# Nanobody recognition of a CR-type domain-containing protein

The target is a CR-type domain-containing protein, of which this sequence may be just one domain.

Target sequence: MNILKVPVKFTAEDTVYTTKQTNLETECEICEGKGTIDFNNKNMRCPECHGKGKFTSNKKHYTVCEEPFIISTTKINISSDGKVNVRYKGRCGHSNYSRGTENLFFTKEEAQLKCNELNKIKILTNLEDIIVPEEFKGTTPSVDKIQERLSYYKENNKFEKYIVVNREMVLQDGYITYLLCKLLNIDYTNVIVEDQN

The site is a largely helical surface mixing hydrophobic and charged side chains. The binder is a 121-residue nanobody.

Starting design: QVQLVESGGGLVQAGGSLRLSCAASGFTFSNFLLWWYRQAPGKEREWVAAIMTIDGIIWYADSVKGRFTISRDNAKNTVYLQMNSLKPEDTAVYYCNVSLFRRGILQGEYWGQGTQVTVSA

Here is the predicted structure of the unmutated complex.
């Protein structure tokens, strides 16, 4: 008799939280959210947003689900190569979701951190425009991280980590990803732009 | 067919020098990441030096930094490891390992057969 033991991080008795995806709303820059502008001593309906003060796009935005995620089913998939995938089915409020371990959290604060990561602005960027500080070139990237990033790329055909730049296009993080992009002759990649002046 | 052949190992006294070669056949070194590893009897394999073709970035393990130098000769399709000021603890089988990158993909990973380096006291 063969016995398989699979560790799971969460049970139905745990109070957990998850993220949810909504449409992005952005403030109209022309009227600064007012819906009106002053032109020639007249207060006029803003022509850009048509009085709404905002735009709702099909661009996705992540927020913490207000109610706890109630786990109903734990699904364990074991592939022929021995890899184990654990997914939790459940509901948050009136909505049903299926979530991997990486998308469930014991606290709302942890879920909010995940939302912040998912909501980071990604801009398709030419690697030639990235300014690499000498401090990155003067240090040796971690060998373990290089091997991890290569293994991830081989398995997933994408990088585990984004290149992170500031508004001046100066590299802040993701140097190994930058190097691997150049090795692969990838001219354009999505980078995270952080607002750090 | 892709092959990597290490050479240049041997017996040397402490303080001496050796130059290891990793010669490639069946492909031309172009975009690659090459590692030099070593493995002493009863120990885990450890990396000692690496070279990435992009920007000519070279890595050394702390235990060999300042003593070992990695270099390449594209005309001979060969990467070298110059080992100076050798110590008995450098005694190991030395391997080269190459990750090849072509057409936007990681094509494969190849190992040489290894070459023995023995440093006597």

Every structure and binding outcome here comes from computation, not measurement. Numbering runs sequentially along each chain rather than by an antibody scheme, and all residues numbered above 121 are the target's.

Initially, the nanobody's W35, W47 and W59 cover the target around V143, I146 and Q147. CDR2 meets L179, K182 and L183, while CDR3 reaches L150, Y153, K154, L183 and L184. Each mutant is made from, and compared with, the best design so far, the incumbent.

## I54Q and I57A

The predicted verdict on I54Q with I57A is reduced binding. In CDR2, I54 rests against the target's K182 and L183, and I57 against L179. The mutant cannot be placed reliably on the target. Making one side chain polar and shortening the other probably strips hydrophobic cover from the leucines, though their effects cannot be separated.

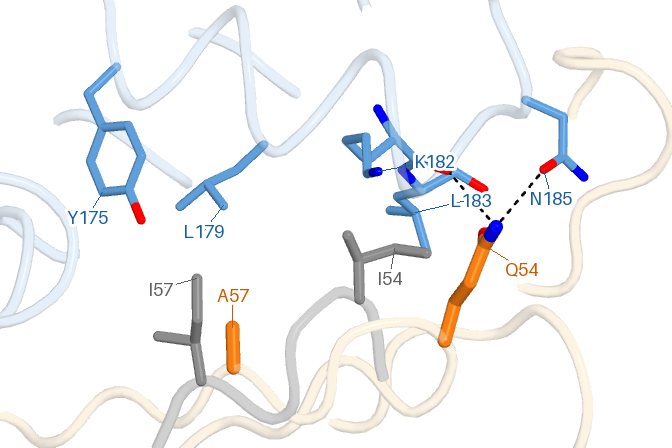
I54Q and I57A near L179, K182 and L183, with old side chains gray, new ones orange and target residues blue. These views use one predicted model apiece and draw its polar contacts as dashes; the text follows the consensus of the predictions, so the two can differ.

## G104I

G104I seems, in the model, to leave affinity intact. This CDR3 position keeps its backbone hydrogen bond to the target's Y153 and adds one to the L184 backbone, while neighboring R103 engages N185. These additions bring no evident benefit, and the starting design remains the incumbent.

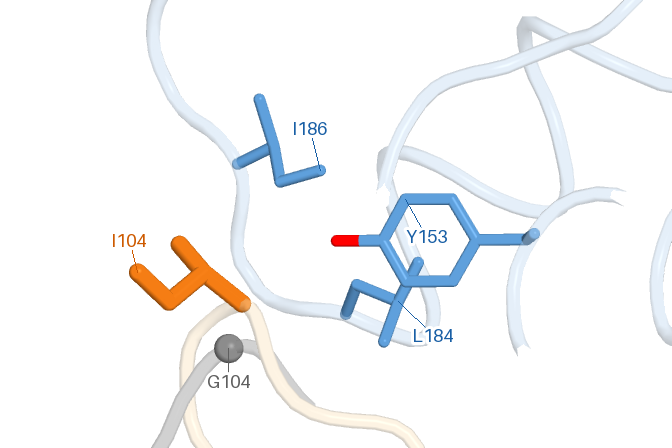
G104I beside the target's Y153, L184 and I186.

## L33K and L106K

With L33K and L106K in place, the binder is expected to bind worse. L33, in CDR1, only grazes the target's I146, and L106, in CDR3, lies against K154. No dependable pose emerges for the mutant. One lysine may bring charge into greasy surroundings and the other may repel K154; either could be responsible.

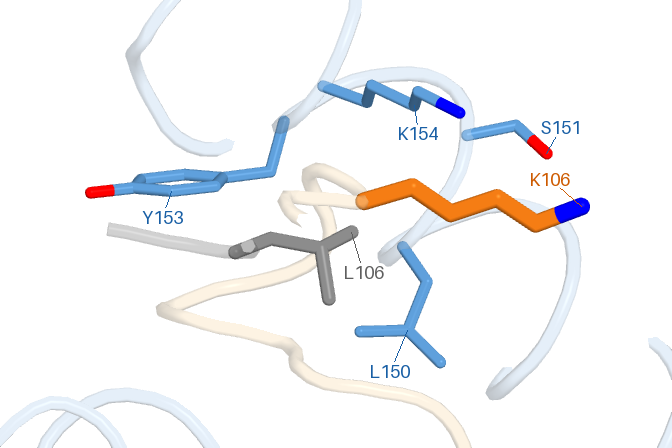
L106K near L150, Y153 and K154, with the mutant overlaid on the incumbent's pose.

## D55E and F101P

In the D55E and F101P mutant, the binder's computed hold on the target is stronger. D55 in CDR2 gives up its salt bridge to K182, and the longer glutamate lies against L179. In CDR3, proline retains the phenylalanine's contacts with L183 and L184 but loses L150. These contacts do not readily explain the gain or assign it to either mutation. Both carry forward in the new incumbent.

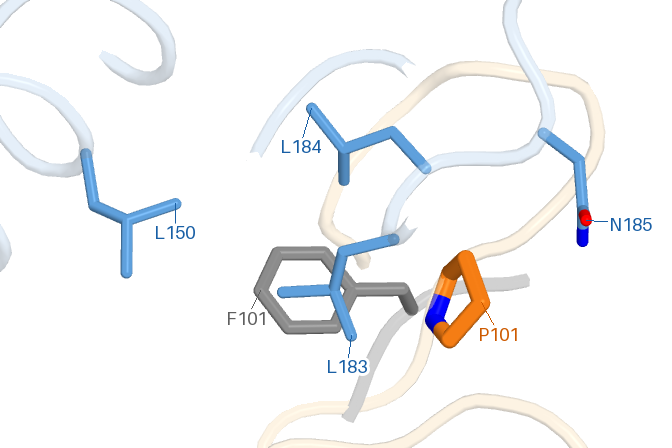
F101P among the target's L150, L183, L184 and N185.

## L33V and I54V

For L33V with I54V, the modelled verdict is reduced binding. L33 skims the target's L150 and L183, whereas V33 settles against L183. V54 keeps the isoleucine's partners, L179, K182 and L183. The binder's Y37 also gains a hydrogen bond to Q147, and E55 a salt bridge to K182. The contacts leave the loss unexplained, and both mutations are dropped.

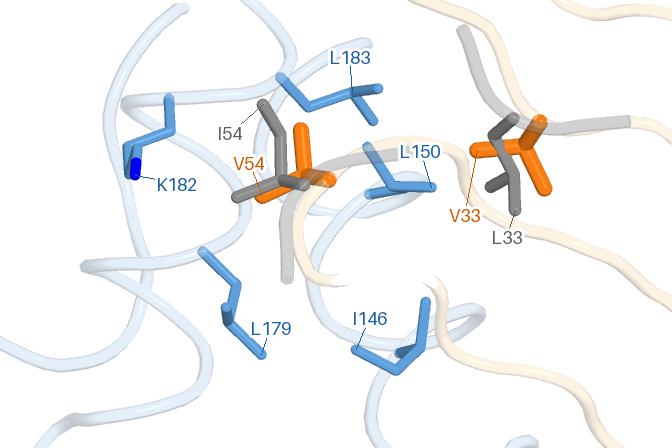
L33V and I54V near I146, L150, L179, K182 and L183.

## E55D and I57A

Together, E55D and I57A seem to diminish predicted affinity sharply. In the incumbent, both positions lean on the target's L179, and I57 also touches P141. The mutant has no trustworthy pose. Shortening both side chains plausibly uncovers L179. Since the starting design accommodates aspartate, suspicion falls on I57A, without proof.

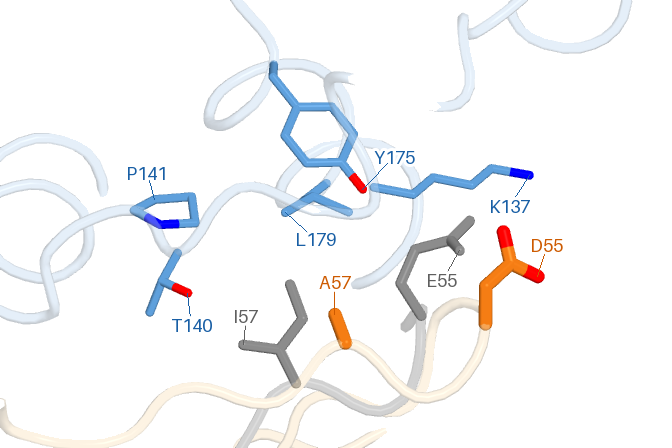
E55D and I57A near K137, P141, Y175 and L179.

## I54V and E55G

With I54V and E55G, the binder is predicted to bind about as well as the incumbent. Valine again reaches L179, K182 and L183. Glycine hardly meets L179, and the binder's I57 loses that contact too. The glutamate thus appears dispensable, at least alongside V54. The incumbent stays.

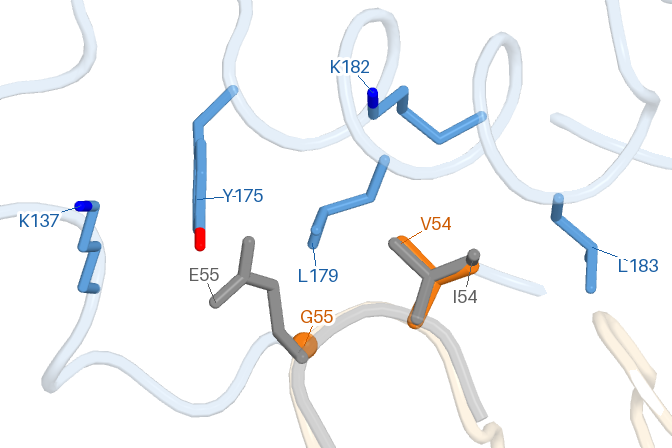
I54V and E55G beside Y175, L179, K182 and L183.

## E55R and I58Y

In the E55R and I58Y mutant, the modelled hold is weaker. Arginine keeps the L179 contact, lies along K137, and hydrogen-bonds to Y175 and the backbones of K137 and T139. Its CDR2 neighbor at 58 goes from brushing T140 to making no persistent contact, and I57 leaves L179. A positive charge near K137, or a disturbed loop, may outweigh the new bonds. Neither mutation is kept.

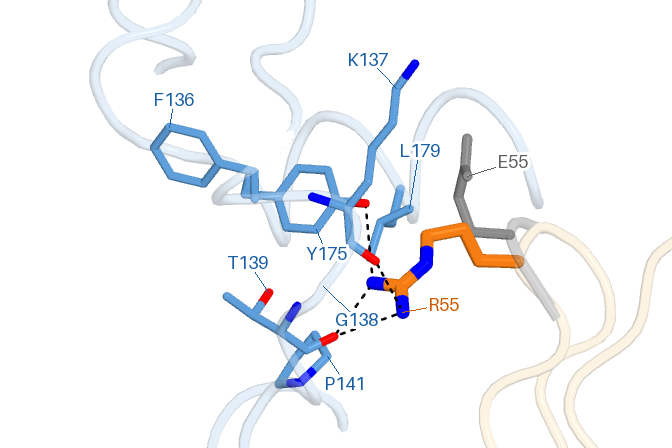
E55R near K137, T139, Y175 and L179.

## I54V and S99E

The computed verdict on I54V with S99E is improved binding. Valine preserves the contacts with L179, K182 and L183. In CDR3, S99 has no lasting partner, but glutamate reaches the target's L150 and forms a salt bridge with K154. That added reach is the likelier cause, although this pair alone cannot establish it. V54 and E99 join E55 and P101 in the incumbent.

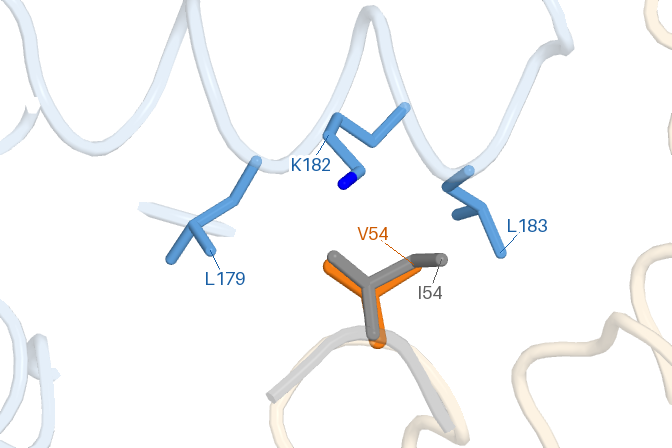
I54V against the target's L179, K182 and L183.

## L33R

L33R seems to diminish affinity greatly, according to the prediction. L33 now sits against the target's L183, and with arginine the complex cannot be modelled with confidence. This single mutation suggests that a long, charged side chain fits poorly among the target's leucines, consistent with the earlier mutant carrying L33K.

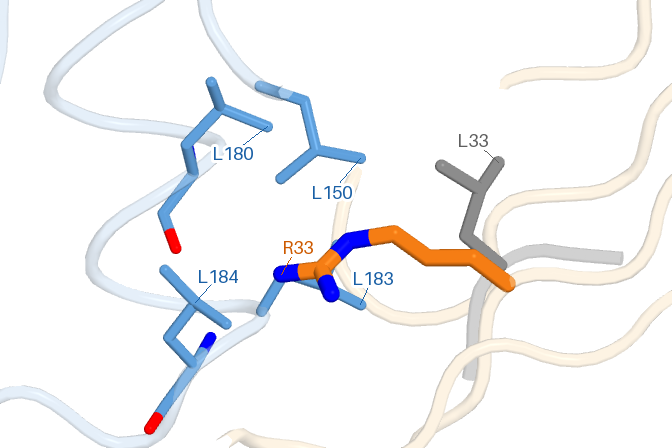
L33R near L150, L180, L183 and L184, with the mutant overlaid on the incumbent's pose.

## E99Y

With E99Y in place, the binder is expected to bind much as before. Tyrosine exchanges the salt bridge for packing against K154 and still contacts L150, while the binder's L106 loses L184. Lysine offers a hydrocarbon stem as well as a charge, so reaching it may matter more than pairing with it. E99 is retained.

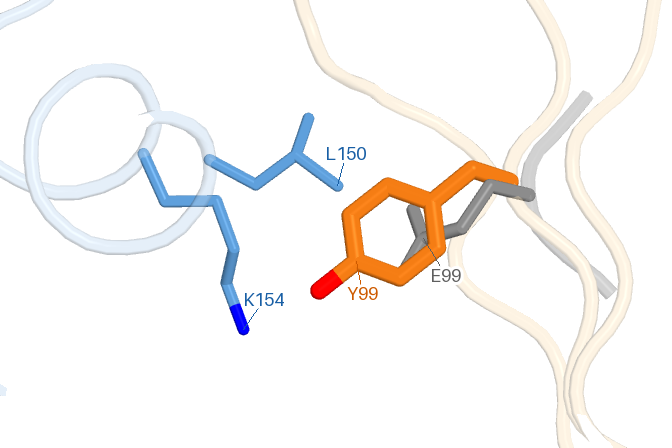
E99Y beside the target's L150 and K154.

## V54I

In the V54I mutant, the predicted hold is essentially unchanged. Both branched side chains contact L179, K182 and L183. This reversion leaves S99E as the only difference from the previous incumbent, so it points to glutamate as the source of that gain. V54 stays.

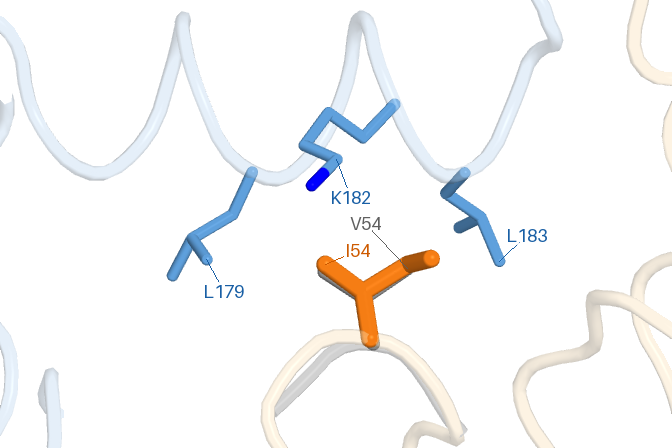
V54I against L179, K182 and L183.

## V54L and I57A

For V54L with I57A, the predicted verdict is greatly reduced binding. L54 keeps only K182, losing L179 and L183, and A57 falls away from L179. The binder's M52 also leaves L183, and L106 leaves K154 and L184. Hydrophobicity alone is apparently insufficient: leucine's different branching, alanine's small size, or both may unseat the interface.

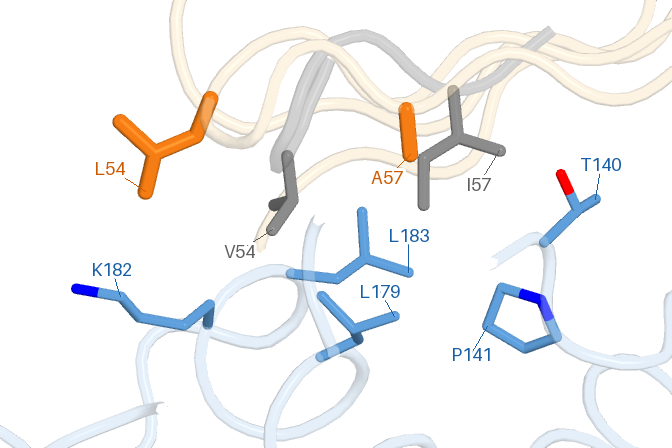
V54L and I57A near P141, L179, K182 and L183.

## F32I and E55S

F32I with E55S seems to lower computed affinity. Position 32, in CDR1, only grazes L183 before and after, and serine scarcely reaches L179. The binder's M52 shifts from L183 to I146, while V54 loses both L179 and L183. Since glycine is tolerated at 55, shortening alone is an unlikely explanation; F32 may help support the loops. The incumbent stands.

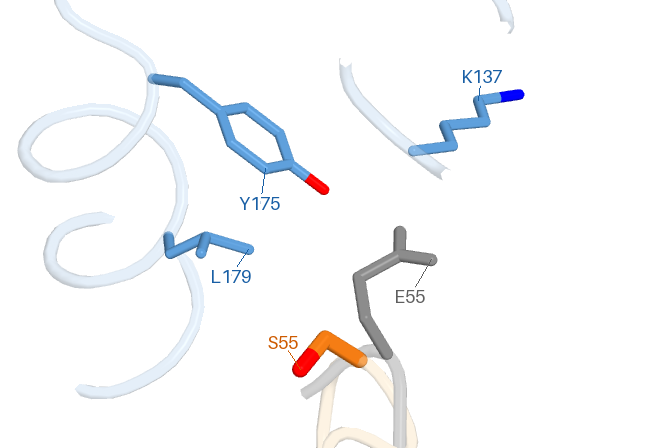
E55S near the target's K137, Y175 and L179.

## P101F

With P101F in place, the binder is predicted to bind better. Proline contacts only the target's L184. Phenylalanine keeps that contact, adds K154 and makes a backbone hydrogen bond to N185. The binder's R103 also bonds to the N185 backbone, while L106 releases K154 and L184. The larger ring, and the backbone NH that proline lacks, plausibly seat CDR3 better. This mutant becomes the incumbent, suggesting that proline's earlier success depended on its companion mutation or its surroundings.

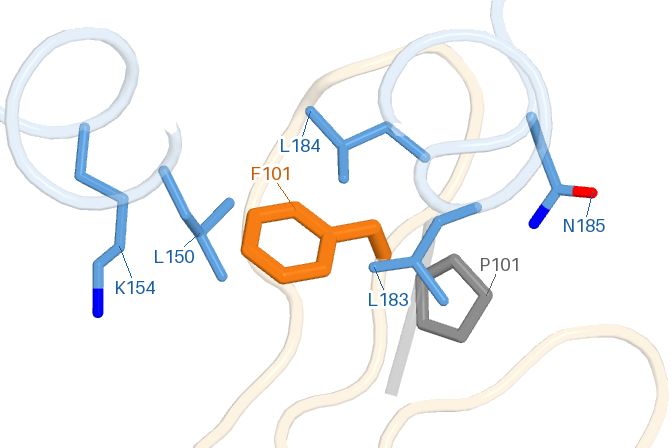
P101F among L150, K154, L183, L184 and N185.

## What the target asks of a binder

The best design overall carries I54V, D55E and S99E, with the original F101 restored. It is predicted to bind far better than the start, with moderate confidence in the modelled interface.

Final design: QVQLVESGGGLVQAGGSLRLSCAASGFTFSNFLLWWYRQAPGKEREWVAAIMTVEGIIWYADSVKGRFTISRDNAKNTVYLQMNSLKPEDTAVYYCNVELFRRGILQGEYWGQGTQVTVSA

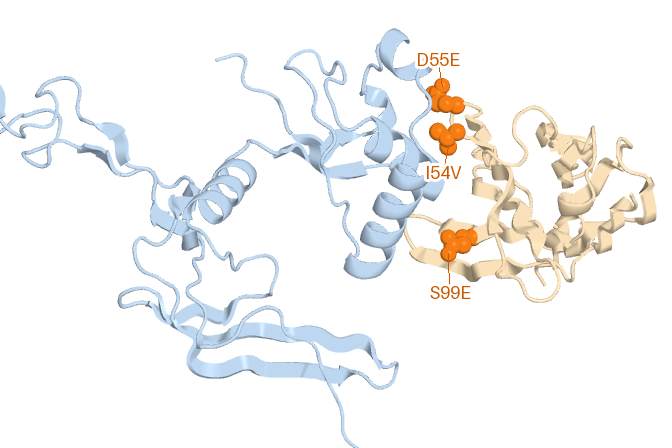
The final complex, with the target pale blue, the binder pale orange and side chains differing from the start as orange spheres.

The predictions favor hydrophobic cover over the target's L179 and L183, supplied by the binder's L33, M52, valine or isoleucine at 54, and I57. Position 55 suits glutamate but can tolerate glycine. In CDR3, they favor glutamate or tyrosine at 99, long enough to reach K154, and phenylalanine at 101 against K154 and L184, with backbone hydrogen bonds to Y153, L184 and N185. W35, W47 and W59 cover the V143 region, though their importance is untested.

The predictions argue against positive charge at 33 and against alanine at 57, although the latter is only tried in combination. Extra hydrogen bonds or salt bridges do not by themselves signal better predicted binding.